# Reading the interface between a minibinder and XisI

The target is the bacterial XisI protein.

Target sequence: MEEVSRLRNIIEKVLREHAEFYRAANAQHSDENMVEVVFDREGDHYVLFNIAWEGYQRTHYTVVHLDIIGGKIWIQKDSTEEGVATDLEKYGVPKDKIVLAFKSPALRKYTEYAAA

Starting binder sequence: GRNRVLFRFVRVVEARFGEAIADVVAELLREARRGAPDARESVRRLARERPEVRDDPRYEAFEAAIEVAFELIRDPGSPELNRRLDERIEALR

In silico complex, binder last:
Amino acid sequence: MEEVSRLRNIIEKVLREHAEFYRAANAQHSDENMVEVVFDREGDHYVLFNIAWEGYQRTHYTVVHLDIIGGKIWIQKDSTEEGVATDLEKYGVPKDKIVLAFKSPALRKYTEYAAA
Amino acid sequence: GRNRVLFRFVRVVEARFGEAIADVVAELLREARRGAPDARESVRRLARERPEVRDDPRYEAFEAAIEVAFELIRDPGSPELNRRLDERIEALR
Repeated sequence: MEEVSRLRNIIEKVLREHAEFYRAANAQHSDENMVEVVFDREGDHYVLFNIAWEGYQRTHYTVVHLDIIGGKIWIQKDSTEEGVATDLEKYGVPKDKIVLAFKSPALRKYTEYAAA
Repeated sequence: GRNRVLFRFVRVVEARFGEAIADVVAELLREARRGAPDARESVRRLARERPEVRDDPRYEAFEAAIEVAFELIRDPGSPELNRRLDERIEALR
């Protein structure tokens, strides 16, 4: 319980930091561009998303999706250039509490992170 | 090191080639930061598996963008590399 609550706080902090950093870059391109977060603490689903206009085309993409499952952080999607796993580690999340869920289960064993 | 131009680059790849390819490109960037992949070999390997990349009329622009992005992920504060990637992104659009 205390450990899961700590993971929730770390996740929210990391995703807000990403949102703030990338949102500042978008302020010069269009007022309608967004880099924002959606947090569901009850289901432990945490999303960072991006909205932008490309000419007349609207883009809406999930940048990062994290879940807490079984006391571990499952990185379901990560399109960041540095990877969010390293940010989580900087805040004290050990590698064995992080799952690179976007990799097939067979490939996770070749990482330093948990397989499940 | 977060970099706003690299963030935009991955989003442009997502818009052009779709989410799966953008996720692969993001992973390639993370690997390139650690010094592992050659940019041309990475793009050739991606193109062998993905006809949408292989057959794209701007394949050379994409390859050039990846080359600059691999340099930039290793030196994200470089104003020159940031400008060069911006130029390559526009050529890819």

All structures and all effects of sequence changes described here are computed predictions, not measurements.

## The N-terminal loop and the first two helices

Round 1 makes R2->G, L6->N and V10->A, which the model says likely diminish binding. Glycine gives up arginine's salt bridges to target E17 and D87 and its packing against target H18, F21 and Y22. Binder N6 gains hydrogen bonds and A10 meets target Y61, but the pose shifts, obscuring individual effects. The starting design remains the template, the best design so far, on which the next round builds.

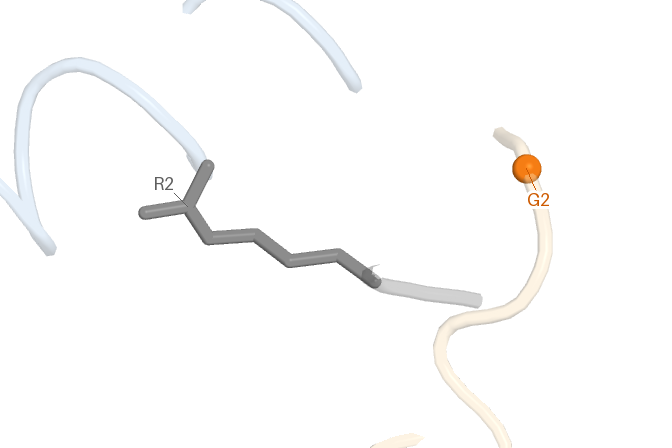
R2->G, with the old binder laid onto the new pose; close-ups show old side chains in gray, new ones in orange and target residues, when near enough, in blue. In every panel, a dashed line is a polar contact in that particular model; a bond that most other predictions lack is treated as absent in the text.

Introduced in round 2, V10->S and R11->L are predicted to impair binding. Leucine cannot reproduce the hydrogen bonds from binder R11 to target S79. That may contribute, but the variant cannot be placed reliably, so its contacts are unknown.

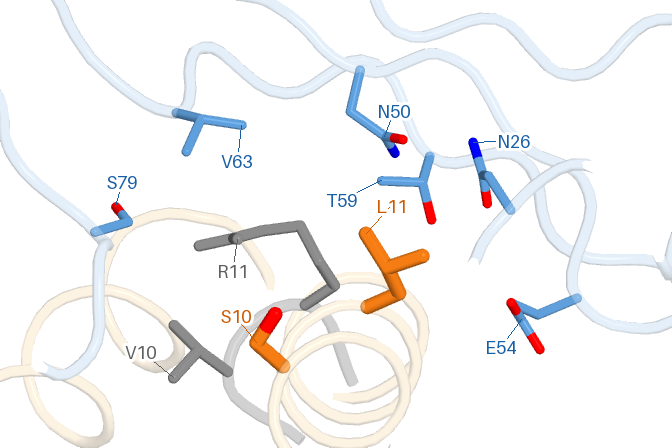
V10->S and R11->L near target N26, N50, E54 and S79.

Given R33->N, the round 3 variant is expected to bind about as well as the template. The shorter, neutral asparagine loses a salt bridge and a hydrogen bond to target E82, suggesting that both are dispensable. The template keeps R33.

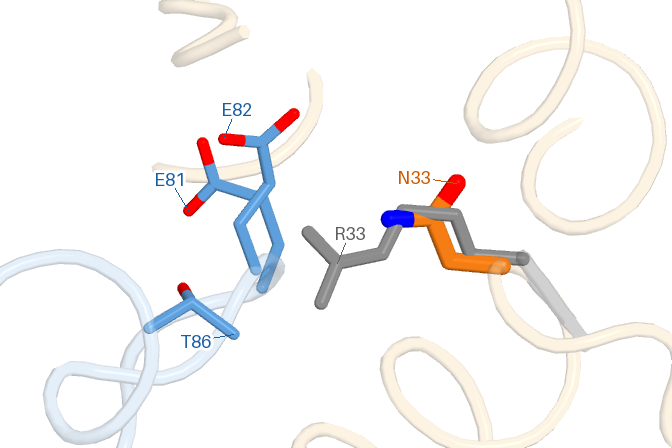
R33->N beside target E81, E82 and T86.

Following E14->H in round 4, the binder is predicted to hold the target more tightly. Histidine still rests against target Y61 but gives up the salt bridge to target K77; its ring may suit an aromatic neighbor better than a carboxylate does. Among other rearrangements, binder R8 pairs with target E54, and binder R11 hydrogen-bonds to target N50. H14 enters the template.

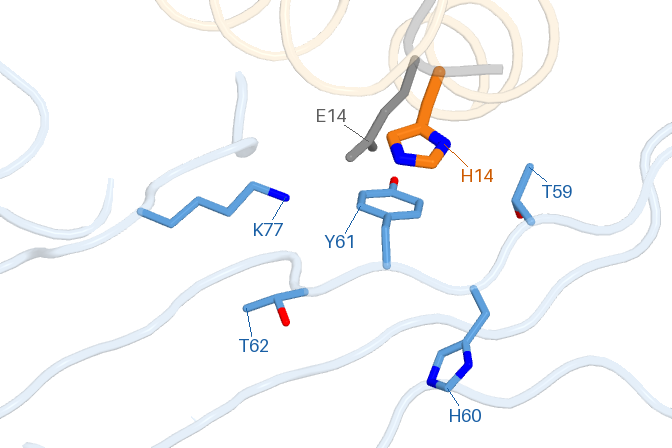
E14->H among target T59, Y61 and K77.

## Around target Y22 and E81

Round 5 combines G1->V, F7->W and A15->M, and the model points to weaker binding. Binder V1 makes a backbone hydrogen bond to target E82, W7 retains contact with target Y22 and V63, and M15 lies against target E54 and T59. However, binder R4 and R11 each lose a hydrogen bond. This round alone cannot assign blame.

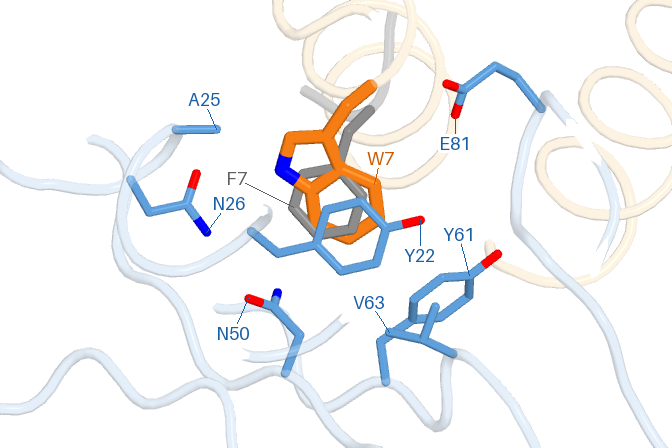
F7->W near target Y22, V63 and E81.

When introduced alone in round 6, F7->W is predicted to impair binding. Tryptophan adds contact with target N50, but binder R4, R8 and R11 lose polar links to target F21, E54 and N50, respectively. The larger ring may fit only by displacing its neighbors on helix 1.

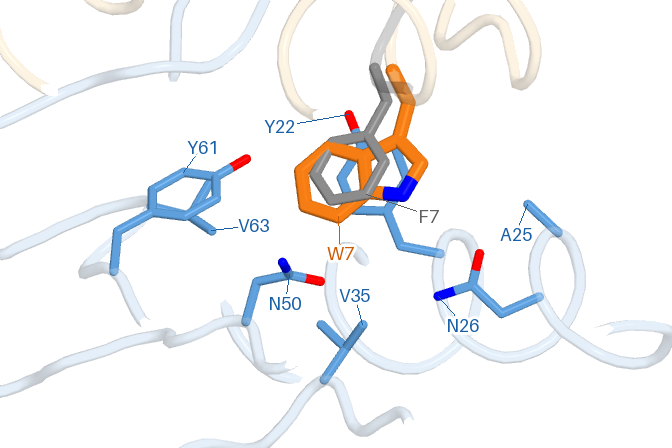
F7->W among target Y22, N26, N50 and V63.

Given N3->Y, round 7 is expected to fall far short of the template in binding. Binder N3 makes a backbone hydrogen bond with target E81, whereas tyrosine only grazes target F21 and E81. A side chain can influence backbone shape, so asparagine may hold this loop in position for the bond.

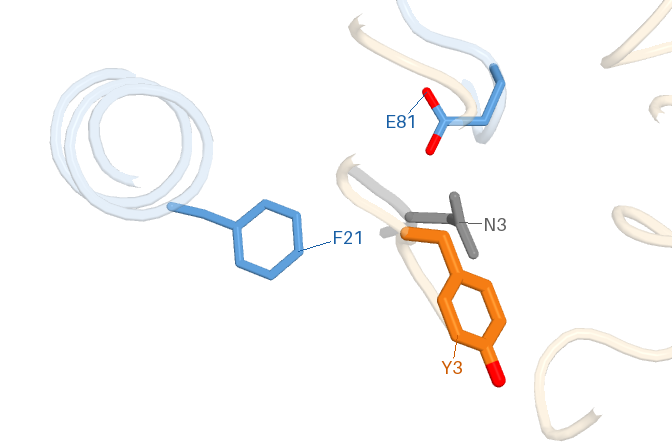
N3->Y beside target F21 and E81.

After R8->A, E27->F and L29->F in round 8, predicted binding is weaker. Two salt bridges disappear, from binder R8 to target E54 and from binder E27 to target K103. Binder F29 simply takes over leucine's contact with target E81. The cost of each substitution cannot be separated.

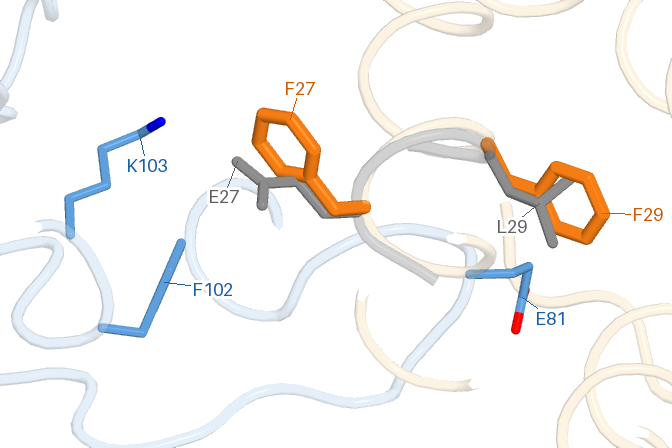
E27->F and L29->F with target E81, F102 and K103.

Round 9 tries F7->L, which by the model's account likely diminishes binding. Leucine keeps target Y22 and picks up F21 and A25, but no longer reaches V63. Together with the tryptophan result, this suggests a site matched to phenylalanine's size and shape.

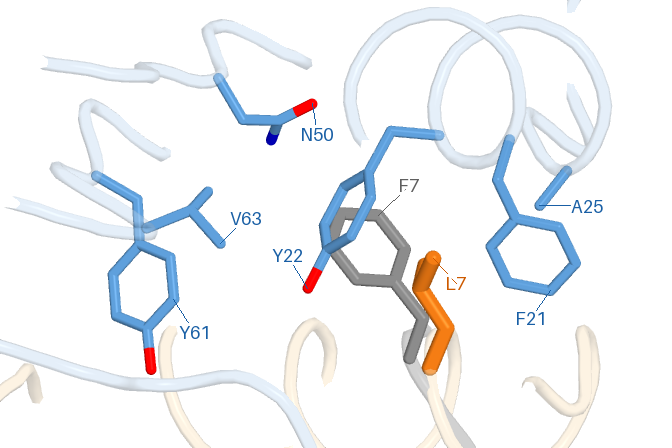
F7->L among target F21, Y22, A25 and V63.

## The target's strands and neighboring loop

Introduced together in round 10, V10->A, D23->L and R33->E are predicted to impair binding severely. In the template, binder D23 bonds to target K77 and S79, and binder R33 sits against the acidic target E81 and E82. Removing the former bonds and placing another acid by that pair could both hurt, but no dependable pose is available to check.

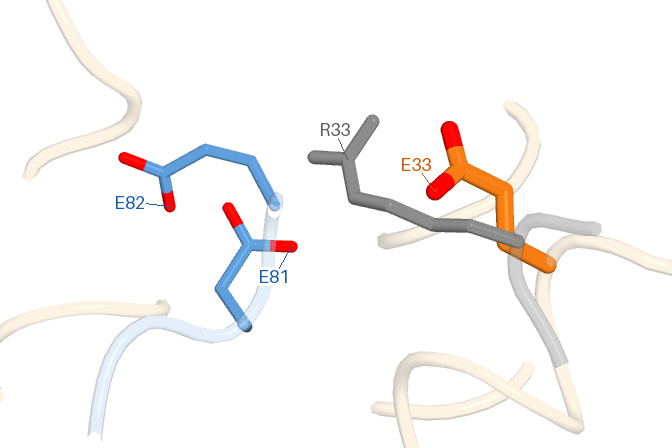
R33->E near target E81 and E82, with the variant laid onto the earlier design's pose.

With R11->N, V12->H and D23->E, round 11 is expected to bind less well than the template. Binder N11 hydrogen-bonds to target N26, N50 and Y61, but lacks arginine's contacts with target A52 and E54. Binder H12 scarcely reaches target E54, while E23 preserves the salt bridge to target K77. The retreat from E54, shared by binder R8 and R93, is a plausible cause.

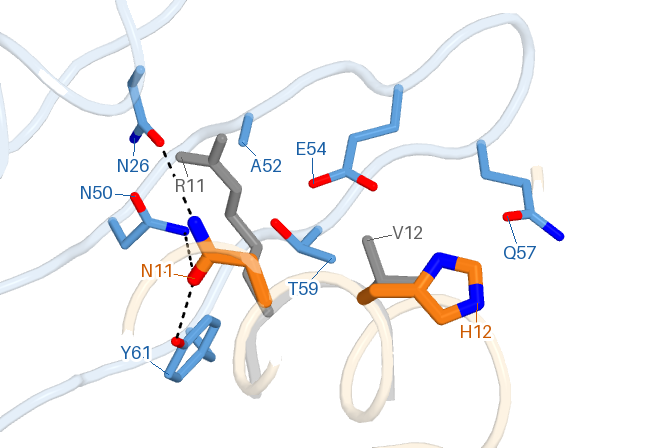
R11->N and V12->H near target N26, N50, A52, E54 and Y61.

Following A15->N in round 12, modelled binding is about as tight as before. Asparagine packs against target Q57 and hydrogen-bonds to it, where alanine made only glancing contact. The new bond may merely repay the cost of shedding water. The template retains A15.

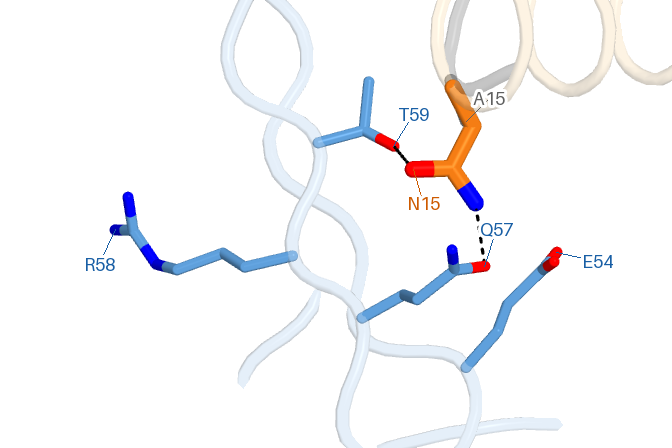
A15->N beside target E54, Q57 and T59.

Round 13 makes R8->Y, which the model suggests weakens binding. Tyrosine only brushes target E54, arginine's former salt-bridge partner. Binder R11 also loses its hydrogen bond to target N50, and binder V12 its contact with target E54, so in this template the ring may unsettle its neighbors.

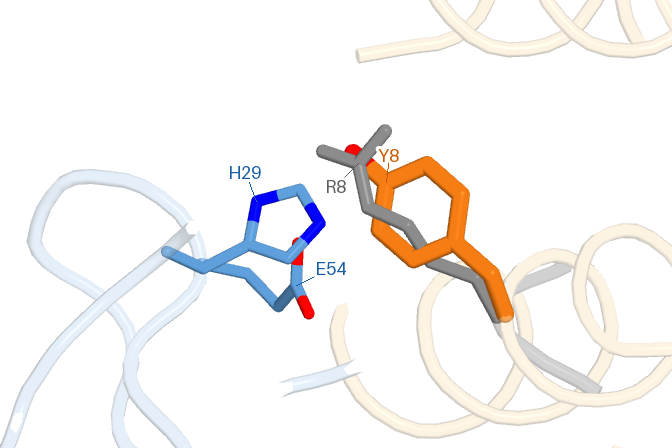
R8->Y with target H29 and E54.

Introduced in round 14, R8->I has essentially no predicted effect on binding. Isoleucine also forfeits the salt bridge, but settles against target A25. Either nonpolar packing compensates or the bridge contributes little. The template is unchanged.

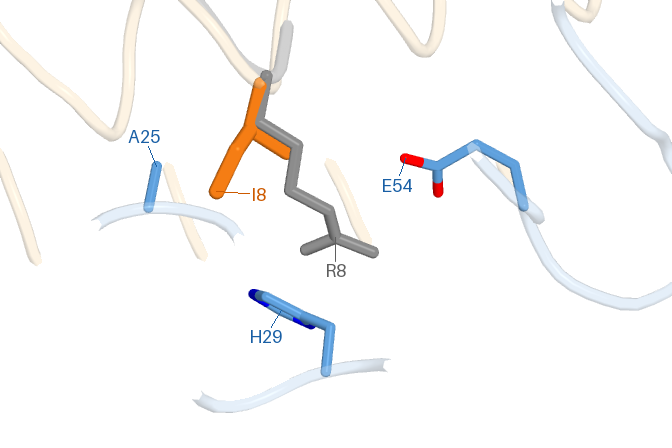
R8->I with target A25, H29 and E54.

Given F7->I, R11->E and R34->K, round 15 is expected to bind far more weakly than the template. The binder loses its ring against target Y22 and V63, and its charge reverses opposite target E54; binder R34 had no stable contact to lose. Poorer packing and repulsion are plausible, though the variant's placement is too uncertain to tell.

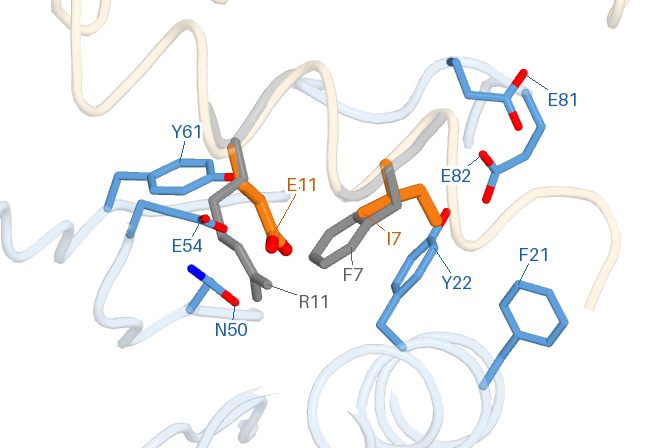
F7->I and R11->E near target Y22, N50 and E54, with the variant laid onto the earlier design's pose.

## Along helix 1 and its flanks

Following L6->V in round 16, the binder is predicted to bind less tightly. Both side chains touch target E81, although binder R8 and R30 lose contacts with target E54 and G83, respectively. The local contacts do not explain the result; valine's lower preference for helices is one possibility.

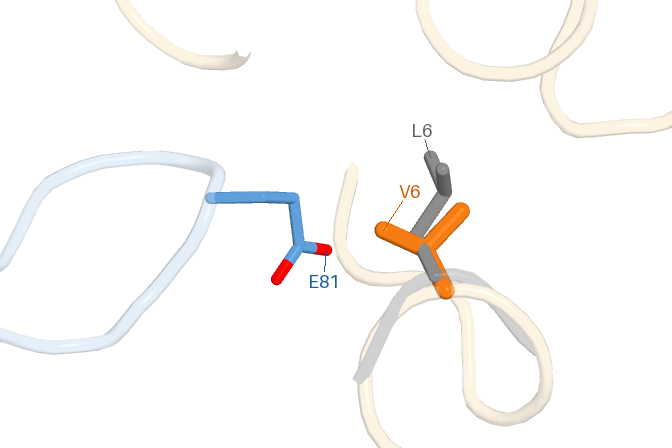
L6->V beside target E81.

Round 17 brings V10->I, R11->Q and E19->S, which the model says likely enhance binding. Binder I10, one carbon larger than valine, now packs against target S79 and E81. Binder Q11, whose amide can both donate and accept hydrogen bonds, bonds to target N50 and E54 while keeping contact with A52. Binder S19 replaces a salt bridge to target K77 with a hydrogen bond. All three join the template, their separate contributions unknown.

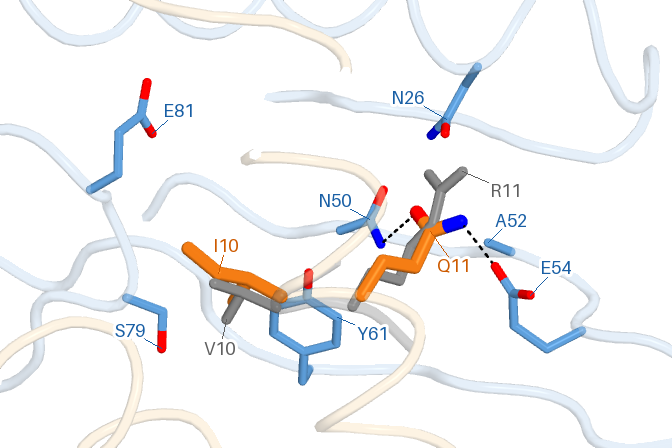
V10->I and R11->Q among target N50, A52, E54, S79 and E81.

Introduced into this template in round 18, R2->P and R8->Y are predicted to improve binding. Proline keeps only target F21 from arginine's contacts, but may stiffen the loop. Binder Y8 packs against target H29 as well as A25, and hydrogen-bonds to H29 and the A25 backbone. Its contrast with round 13 could reflect P2 or the round 17 substitutions, so tyrosine alone cannot take the credit. Both substitutions are kept.

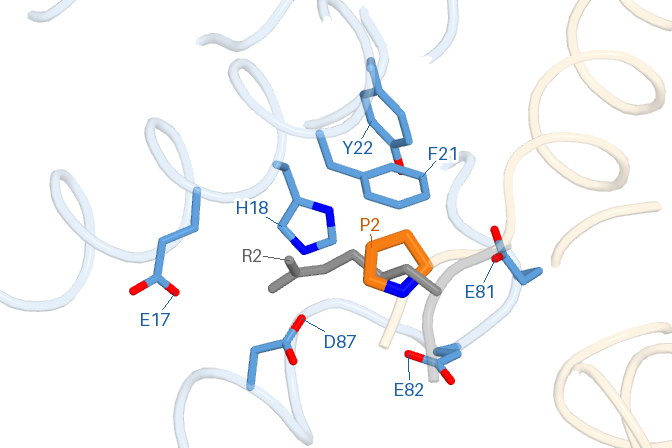
R2->P near target H18, F21, Y22 and D87.

## What XisI wants from a binder

The best design overall carries R2->P, R8->Y, V10->I, R11->Q, E14->H and E19->S. It is predicted to bind far better than the starting design, with a confidently modelled interface.

Final sequence: GPNRVLFYFIQVVHARFGSAIADVVAELLREARRGAPDARESVRRLARERPEVRDDPRYEAFEAAIEVAFELIRDPGSPELNRRLDERIEALR

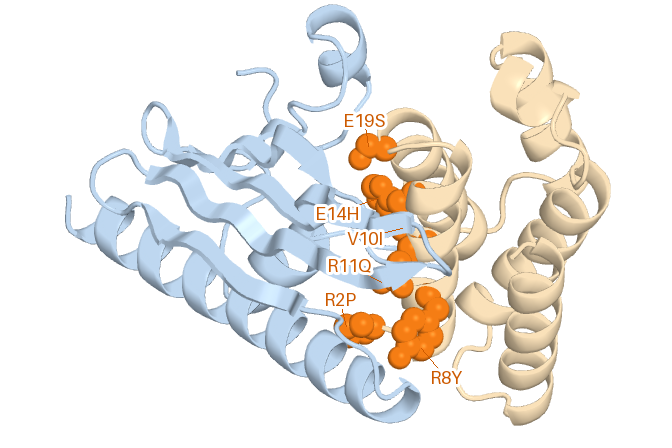
The final complex, with the target in pale blue, the binder in pale orange and side chains that differ from the start as orange spheres.

Near the binder's N-terminus, the predictions favor N3 for its backbone bond to target E81, leucine at 6 against the same residue, and phenylalanine at 7 against target Y22. Histidine at 14, beside target Y61, is the only gain traced to a single substitution. In combination, they also favor proline at 2, tyrosine at 8 reaching target H29, isoleucine at 10 against target S79 and E81, glutamine at 11 linking target N50 and E54, and serine at 19.

On helix 2, the favored design matches the target's charges: binder D23 and E27 meet target K77 and K103, while binder R30 and R33 meet target D78 and E82. Of these binder residues, only R33 is substituted alone, and it tolerates asparagine; R30 is untested.

The predictions argue against tyrosine at binder position 3, valine at 6, and tryptophan or leucine at 7. Acids at 11 or 33, facing the target's glutamates, also look unfavorable, though that evidence comes only from combined substitutions. Throughout, an added contact seems to matter less than how well a side chain fits with its neighbors.